Researcher: How does a nanobody grip a site that mixes exposed hydrophobic side chains with a glycine-rich tail offering little but backbone? The target is the molybdopterin synthase sulfur carrier subunit from Chloroflexota.

Target sequence: MDAQTHTLTIRLFANLKEKAGTDCLTLEVPLTCTVNGLRTRLKHDYPAIAFQLNKVLYTVNGGQVFISDEVLPLNSEVSILPPFGGG

Starting nanobody: QVQLVESGGGLVQAGGSLRLSCAASGSISSYYLMGWYRQAPGKQRELVAAILGNGETIYADSVKGRFTLSRDNAKNTVYLQMNSLKPEDTAVYYCNVWDGDNYWGQGTQVTVSS

Predicted starting complex, target first:
């Protein structure tokens, strides 16, 4: 029995790219995955960037998103934009 | 509070160029993002270009190679040079500063006629 999933394309920039060792991730996530769910998944899968993910801007298909229970669009592209500096 | 003053929009024929500028003033955190978004009628506001923490610039795929974002750090000003404009670039362009809080300009209309 297959779980219903879709593929997210995650673009990493700046120090996130350097610490993760790649500028692009492909993740299979449930169809119900939210913006907050994605952040949790990334912190788990990529602990080297986990604390930086607390203070970054997320865009989904180019639009800014709130930290929310908003469900990610099917097969969306997510860019994770770190501000200058780092906390 | 951060205030953003945009300029440079207008009407231009396809293939033409425009240069937008956005000056930021007020109390800006030492940690911020600055860039441009655009919104066409009936569409969501979308990222066009941004300058990131290490100085790296990013662009929407639809404008890559045609638009260039630059920054004058001394004046907290960003410029968007828009070349080879297409009718699809017609939108209101908004300057954005993000430092954990969002600050938006009032928007400047760019209209590209065929």
């Amino acid at each position: 029995m297959d779980a219903q999933t879709h593929t997210l394309t995650i673009r990493l920039f700046a120090n996130l790219k350097e610490k993760a060792g790649t500028d692009c991730l492909t993740l299979e996530v449930p169809l119900t995955c939210t913006v907050n769910g994605l952040r949790t998944r990334l912190k788990h899968d990529y602990p080297a960037i986990a604390f930086q993910l607390n203070k970054v801007l997320y865009t989904v298909n180019g639009g800014q998103v709130f930290i929310s229970d908003e469900v990610l669009p099917l097969n969306s592209e997510v860019s994770i934009l770190p501000p200058f500096g780092g906390g | 509070q951060v205030q953003l003053v945009e300029s440079g929009g207008g009407l231009v024929q396809a293939g033409g160029s425009l240069r937008l500028s956005c000056a930021a003033s007020g109390s800006i955190s030492s940690y911020y993002l600055m860039g441009w978004y655009r919104q066409a009628p009936g569409k969501q506001r979308e990222l066009v270009a941004a300058i990131l923490g290490n100085g790296e610039t990013i662009y929407a795929d639809s404008v890559k190679g045609r638009f260039t974002l630059s920054r004058d750090n001394a004046k907290n000003t960003v410029y968007l040079q828009m070349n080879s404009l297409k009718p699809e670039d017609t939108a209101v362009y908004y300057c954005n500063v993000w430092d954990g809080d969002n600050y938006w300009g009032q928007g400047t209309q760019v209209t590209v006629s065929s």

Modeller: Every structure and binding outcome here is computed rather than measured. Numbering runs sequentially along each chain, without an antibody scheme. Each design makes replacements in the incumbent, the best binder so far.

Researcher: Binder Tyr32 shares a backbone hydrogen bond with target Phe84, and binder Ile58 rests against target Phe13 and Leu81. Can p.Tyr32Phe with p.Ile58Phe out-bind the starting design?

Modeller: No, it is predicted to fall far short. No reliable pose emerges, so contacts cannot explain the loss.

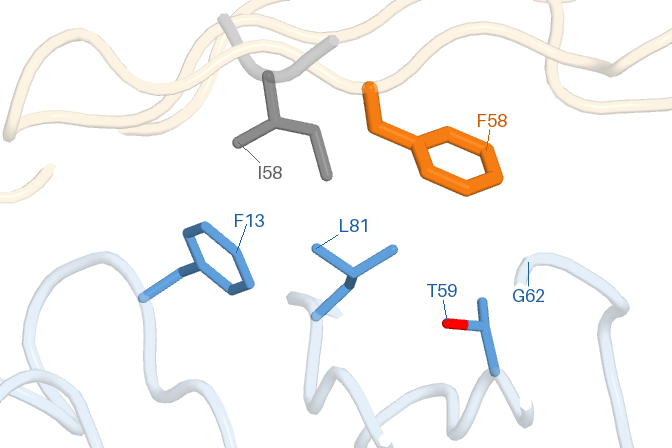
Replacement p.Ile58Phe, with the old side chain gray, the new one orange, and target Phe13, Thr59 and Leu81 blue. In every panel, a dashed line is a polar contact in that particular model; the discussion ignores those that don't recur across predictions.

Researcher: At those same contacts, does p.Tyr32Leu with p.Ile58Phe make the nanobody bind better?

Modeller: No, predicted binding is far worse, again without a dependable pose. Both designs share binder Phe58, but neither isolates it.

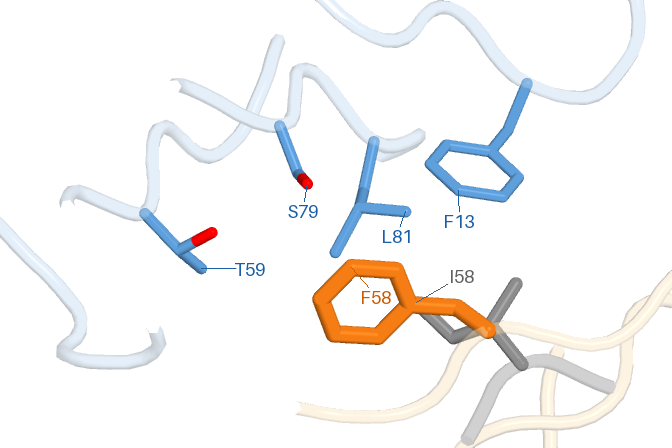
Replacement p.Ile58Phe beside target Phe13, Ser79 and Leu81.

Researcher: Binder Leu33 nestles among target Leu57, Leu81, Pro82 and Pro83, while binder Gly53 hydrogen-bonds to that Pro82 backbone. Does p.Leu33Tyr with p.Gly53Leu weaken the interaction?

Modeller: Yes, the modelled interaction weakens greatly. The pose is uncertain, though either larger side chain might crowd the target's prolines.

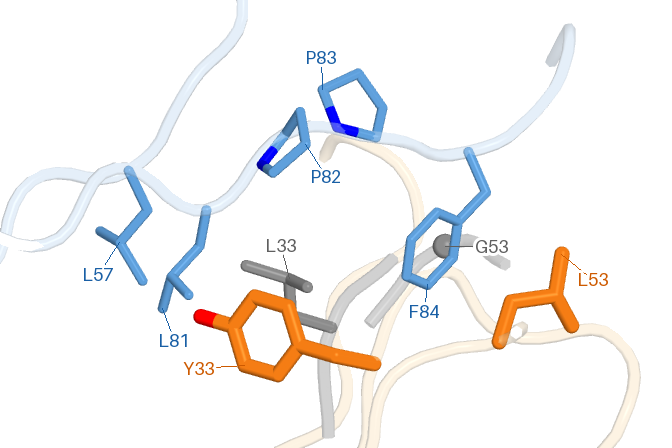
Replacements p.Leu33Tyr and p.Gly53Leu near target Leu81, Pro82 and Pro83.

Researcher: Binder Tyr31, in CDR1, lies against target Phe84 and Gly85. How does p.Tyr31Lys look alongside p.Leu33Phe, at that leucine and proline patch?

Modeller: Poor; predicted binding deteriorates sharply. With no trustworthy pose, the two effects cannot be separated.

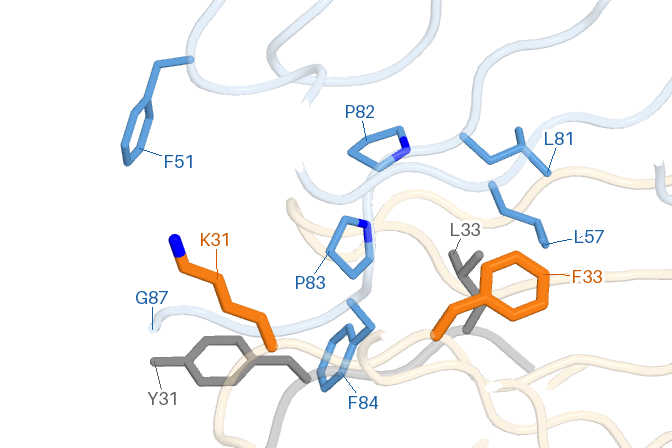
Replacements p.Tyr31Lys and p.Leu33Phe near target Leu57, Pro83 and Phe84.

Researcher: Both binder Tyr31 and Tyr32 meet target Phe84. Can p.Tyr31Gly with p.Tyr32Ile out-bind the incumbent?

Modeller: Yes, in the prediction it can, and both replacements carry forward. Binder Gly31 only grazes the tail, while Ile32 leans on target Phe84. Binder Leu33 trades its contact with target Pro82 for a backbone hydrogen bond to Pro83. A slimmer loop may seat the tail better, though the credit belongs to the pair.

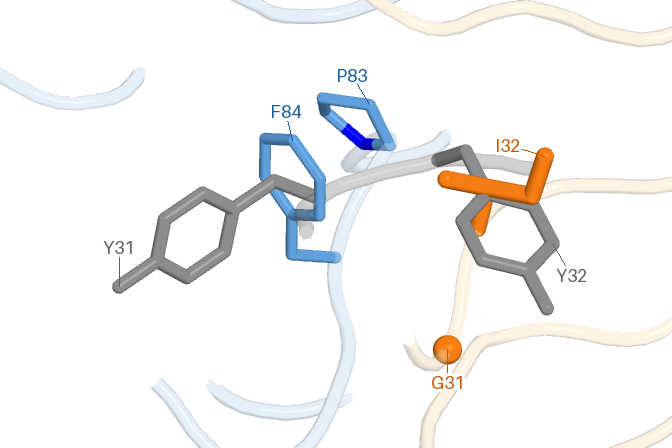
Replacements p.Tyr31Gly and p.Tyr32Ile by target Pro83 and Phe84, with the old binder laid onto the new pose.

Researcher: Binder Ser29 now touches target Phe84, and binder Ile58 meets target Phe13 and Leu81. Does p.Ser29Phe with p.Ile58Leu improve binding?

Modeller: Yes, predicted binding goes up, making this the incumbent. Binder Phe29 meets target Phe84, plausibly burying more nonpolar surface, while binder Leu58 keeps only target Phe13. Binder Asp99 gains a backbone hydrogen bond to target Lys55, although the framework loses hydrogen bonds to target Gly62 and Gln64.

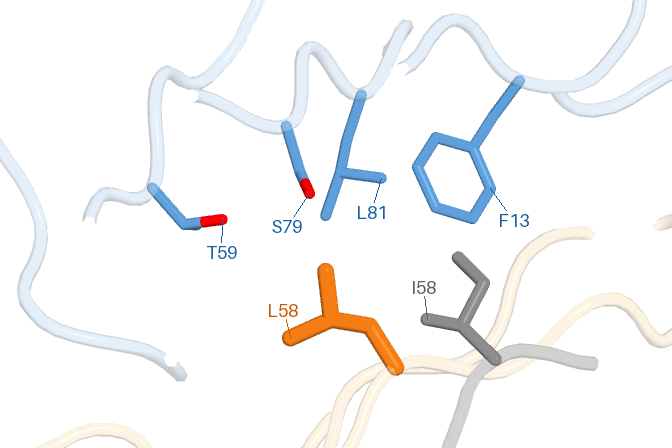
Replacement p.Ile58Leu beside target Phe13, Thr59 and Leu81.

Researcher: Binder Phe29 sits on target Phe84, and binder Ala50 just brushes target Leu81. Does p.Phe29Gly with p.Ala50Phe weaken the interaction?

Modeller: Yes, severely, by the prediction. Binder Phe50 reaches target Leu57 and Leu81, but binder Gly29 holds no consistent contact. Losing one ring may cost more than adding the other repays.

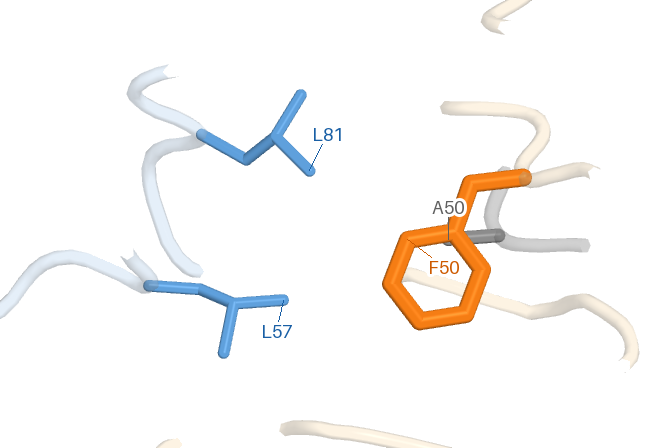
Replacement p.Ala50Phe with target Leu57 and Leu81.

Researcher: Binder Leu58, in CDR2, touches target Phe13. How does p.Leu58Phe alone look?

Modeller: Promising: computed binding improves, and the replacement stays. The ring spreads across target Thr59, Val60, Asn61, Ser79 and Leu81. Binder Leu47 and Asp61 gain backbone hydrogen bonds to target Gly63 and Asn61, respectively. A broad, flat side chain probably covers these strands better. Since Phe58 also appears in earlier losing pairs, its value seems to depend on the surrounding sequence.

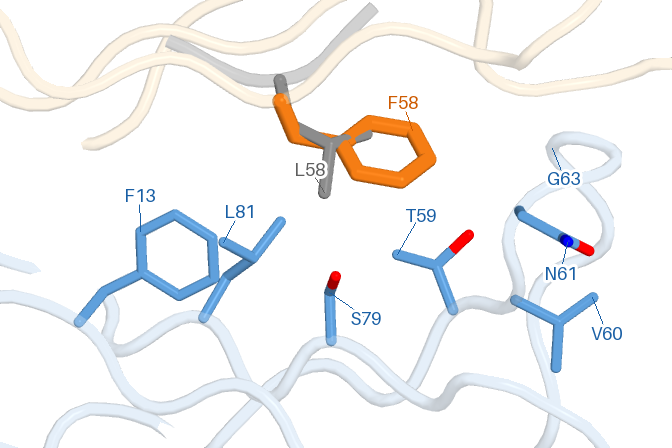
Replacement p.Leu58Phe with target Thr59, Val60, Asn61, Ser79 and Leu81.

Researcher: Binder Leu52 contacts target Phe13, Pro82 and Gly85. Binder Glu56 touches target Phe13, hydrogen-bonds to the Ala14 backbone and forms a salt bridge with Lys17. Can p.Leu52Asn with p.Glu56Met out-bind the incumbent?

Modeller: No, it falls far short in the prediction, with no settled pose. Plausibly, asparagine suits the nonpolar patch poorly and methionine cannot replace the charge pairing.

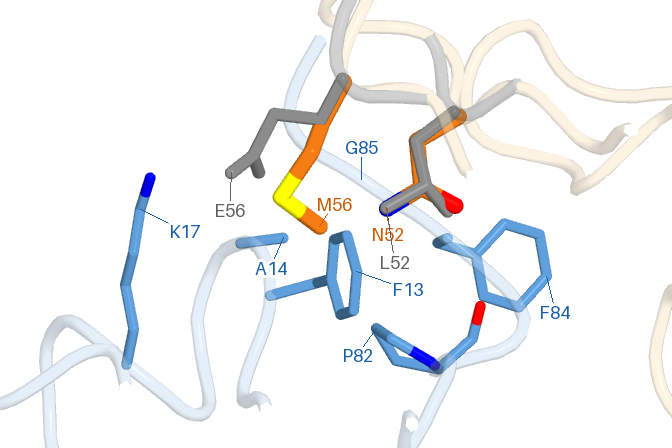
Replacements p.Leu52Asn and p.Glu56Met laid onto the earlier pose, near target Phe13, Ala14 and Lys17.

Researcher: Binder Leu33 now contacts target Leu81 and Pro83, and binder Gly53 shares a backbone hydrogen bond with target Gly85. Does p.Leu33Phe with p.Gly53Phe bind better?

Modeller: No, it is expected to bind much worse. Its placement is unreliable, but two added rings may leave the tail too little room.

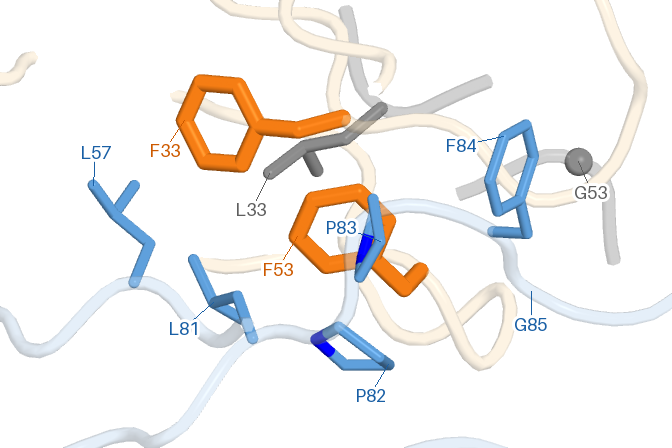
Replacements p.Leu33Phe and p.Gly53Phe laid onto the earlier pose, near target Leu81, Pro83 and Gly85.

Researcher: In the incumbent, binder Gly31 hydrogen-bonds to the target Gly85 backbone, and binder Ile32 touches target Phe84. Does restoring the tyrosines, p.Gly31Tyr with p.Ile32Tyr, weaken the interaction?

Modeller: Yes, the predicted loss is large. Both contacts survive, but binder Phe29 leaves target Phe84 and binder Phe58 leaves target Asn61. The added bulk may disturb packing elsewhere.

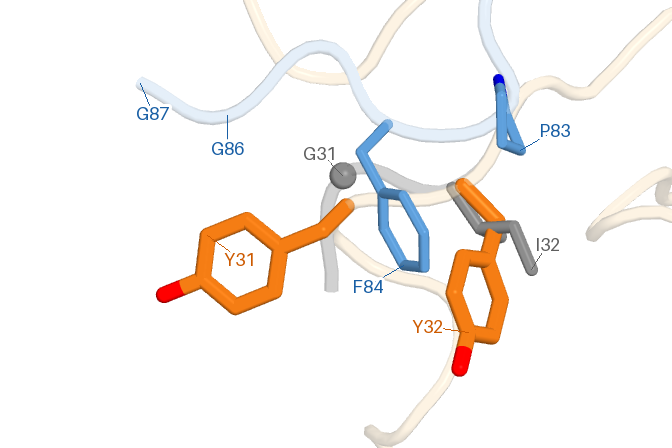
Replacements p.Gly31Tyr and p.Ile32Tyr beside target Pro83 and Phe84.

Researcher: Binder Asn54 lies against target Gly85, their backbones hydrogen-bonded. How does p.Asn54Lys look?

Modeller: Poor; modelled binding deteriorates badly, and no convincing pose remains. Asparagine readily adopts turn conformations, so a long, charged lysine might unsettle this part of CDR2.

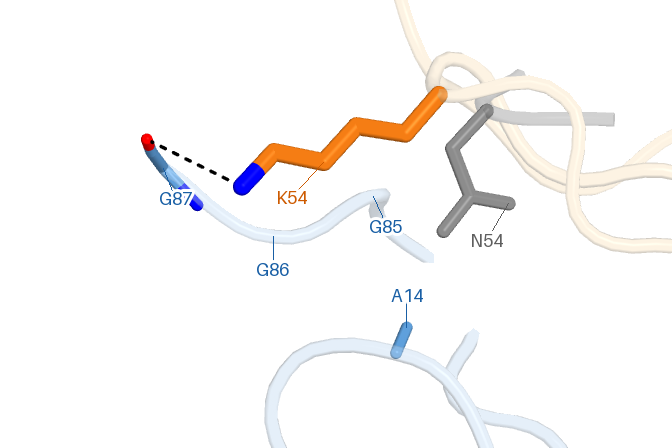
Replacement p.Asn54Lys near target Ala14, Gly85 and Gly86.

Researcher: Binder Phe29 and Gly31 hold target Phe84 and Gly85, respectively. Can p.Phe29Ser with p.Gly31Tyr out-bind the incumbent?

Modeller: No, it is predicted to fall far behind. There is no secure pose to interpret, though these reversions could loosen the hold on the tail.

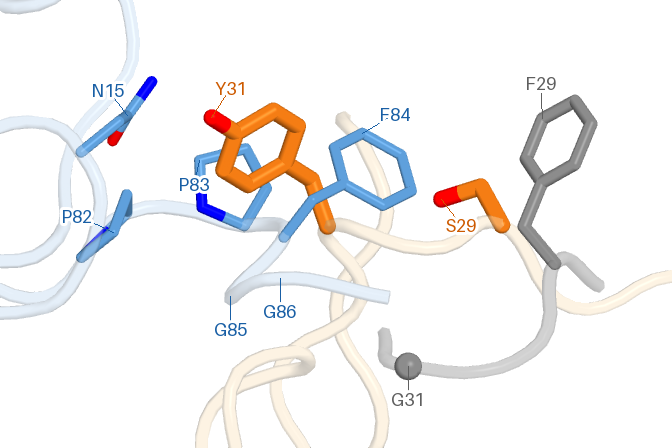
Replacements p.Phe29Ser and p.Gly31Tyr laid onto the earlier pose, by target Phe84 and Gly85.

Researcher: Binder Leu33 rests on target Leu81 and Pro83, hydrogen-bonding to the latter's backbone. Does p.Leu33Phe by itself improve binding?

Modeller: No, computed binding is far worse. The local contacts persist and a few appear elsewhere, but binder Phe29, Tyr37 and Leu47 lose their packing against target Phe84, Val65 and Gly63, respectively. The ring apparently fits only at the expense of the wider interface.

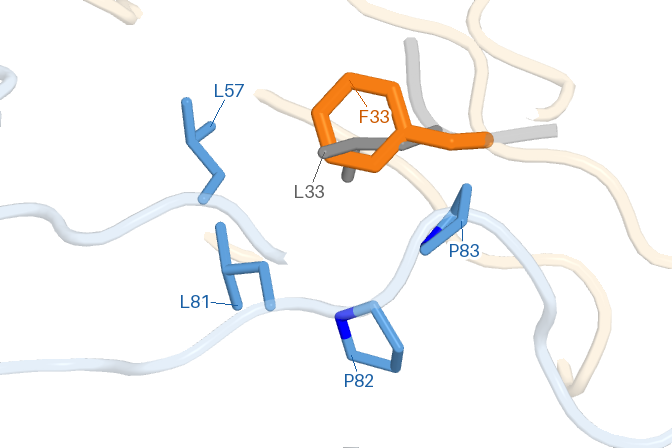
Replacement p.Leu33Phe among target Leu57, Leu81, Pro82 and Pro83.

Researcher: Binder Gly31 bonds to target Gly85, and binder Phe58 covers the strands around target Thr59. Does p.Gly31Tyr with p.Phe58Leu weaken the interaction?

Modeller: Yes, the modelled interaction weakens, and the pose shifts. Binder Tyr31 merely skims the tail, Leu58 meets target Phe13 and Leu81, and binder Leu47 loses its hydrogen bond to target Gly63. New contacts elsewhere seem not to make up for the reduced hold on strands and tail.

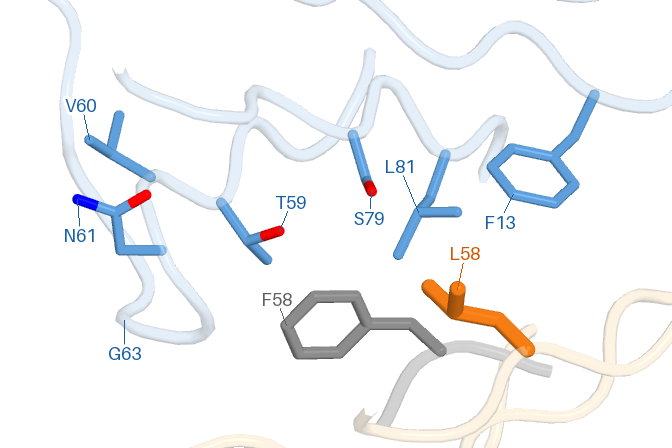
Replacement p.Phe58Leu with target Phe13, Thr59 and Leu81.

Researcher: Binder Gly31 and Asp99 make backbone hydrogen bonds to target Gly85 and Lys55, respectively. How does p.Gly31Ala with p.Asp99Glu look?

Modeller: Poor; predicted binding drops steeply, leaving no credible pose. Each side chain gains just one carbon, so at least one position may be tightly constrained.

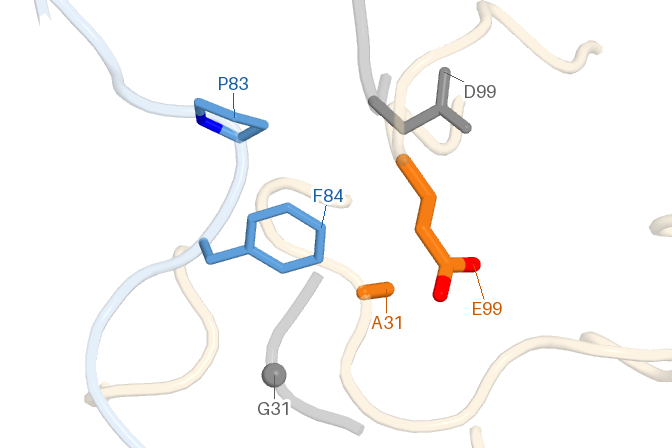
Replacements p.Gly31Ala and p.Asp99Glu laid onto the earlier pose, with target Pro83 and Phe84.

Researcher: Binder Leu33 meets target Leu81 and Pro83, while binder Leu52 meets target Phe13, Pro82 and Gly85. Can p.Leu33Phe with p.Leu52Ile out-bind the incumbent?

Modeller: No, its predicted binding falls far short. Binder Phe33 adds target Val56, Leu57 and Pro82, and binder Ile52 touches target Phe13 and Leu81. CDR1 gains backbone bonds to target Phe84, but binder Asn54 loses its bond to target Gly85. Despite the new contacts, the tail may sit less favorably.

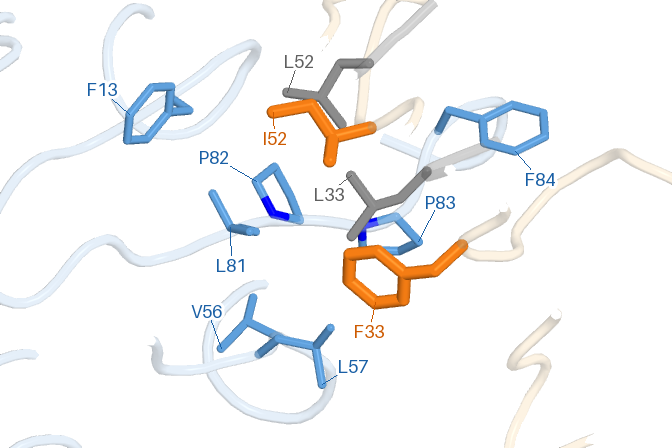
Replacements p.Leu33Phe and p.Leu52Ile near target Phe13, Leu57 and Leu81.

Researcher: Binder Ile32 presses on target Phe84, and binder Gly100, in CDR3, hardly reaches target Lys55. Does p.Ile32Met with p.Gly100Arg bind better?

Modeller: No, it binds much worse in the prediction. Binder Arg100 makes a backbone hydrogen bond to target Lys55, but binder Met32 only brushes target Pro83, and binder Asn54 loses its bond to target Gly85. A looser tail is a likely cause.

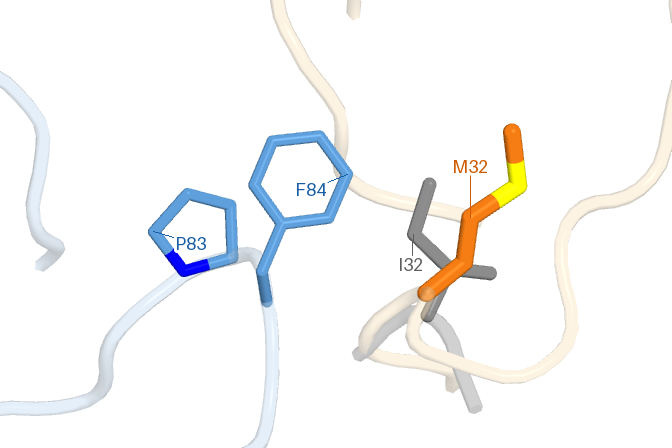
Replacement p.Ile32Met beside target Pro83 and Phe84.

Researcher: Binder Phe29 contacts target Phe84, and binder Asp99 bonds to target Lys55. Does p.Phe29Leu with p.Asp99Ser weaken the interaction?

Modeller: Yes, it is predicted to weaken greatly, with the pose unresolved. Losing either aromatic packing or a negative charge near the lysine could be responsible.

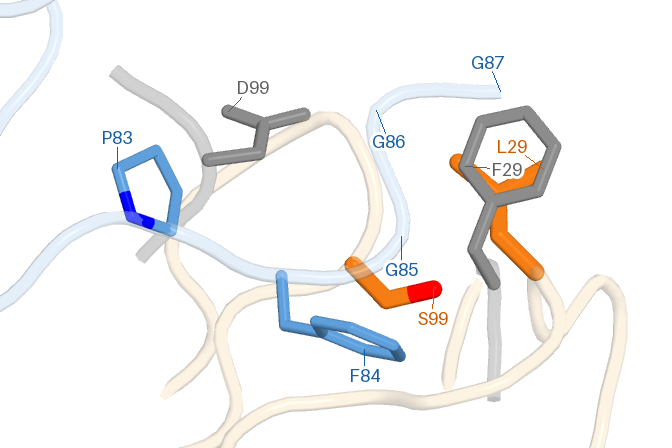
Replacements p.Phe29Leu and p.Asp99Ser with target Pro83, Phe84 and Gly85.

Researcher: Which design is best overall?

Modeller: The one carrying p.Ser29Phe, p.Tyr31Gly, p.Tyr32Ile and p.Ile58Phe relative to the start. Its predicted binding is far better, and its interface is modelled with confidence.

Final sequence: QVQLVESGGGLVQAGGSLRLSCAASGSIFSGILMGWYRQAPGKQRELVAAILGNGETFYADSVKGRFTLSRDNAKNTVYLQMNSLKPEDTAVYYCNVWDGDNYWGQGTQVTVSS

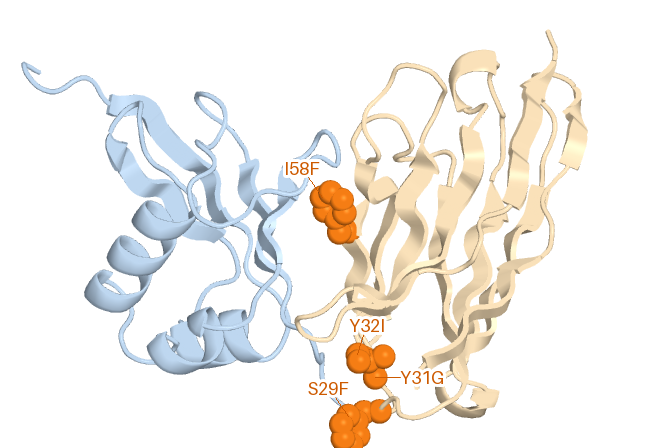
The final complex, with the target pale blue, the binder pale orange and side chains that differ from the start as orange spheres.

Researcher: What does this target want from a binder?

Modeller: The predictions favor hydrophobic packing combined with backbone hydrogen bonds. At the tail, binder Phe29 and Ile32 supply an aromatic and a branched side chain for target Phe84, while compact binder Gly31, Gly53 and Asn54 bond to target Gly85. Over the strands, the predictions favor leucine at binder position 33 and, with this CDR1, phenylalanine at 58.

Binder Leu52 and Glu56 offer a nonpolar partner for target Phe13 and an acidic one for target Lys17. Binder Leu47, Asp61, Trp98 and Asp99 extend the interface, though no design isolates any of these residues.

The predictions argue against a ring at binder position 33 or lysine at 54. Paired replacements also caution against enlarging Gly31 or Gly53, or removing the ring at 29. Extra contacts appear to be worth little if they disturb the hold on the tail.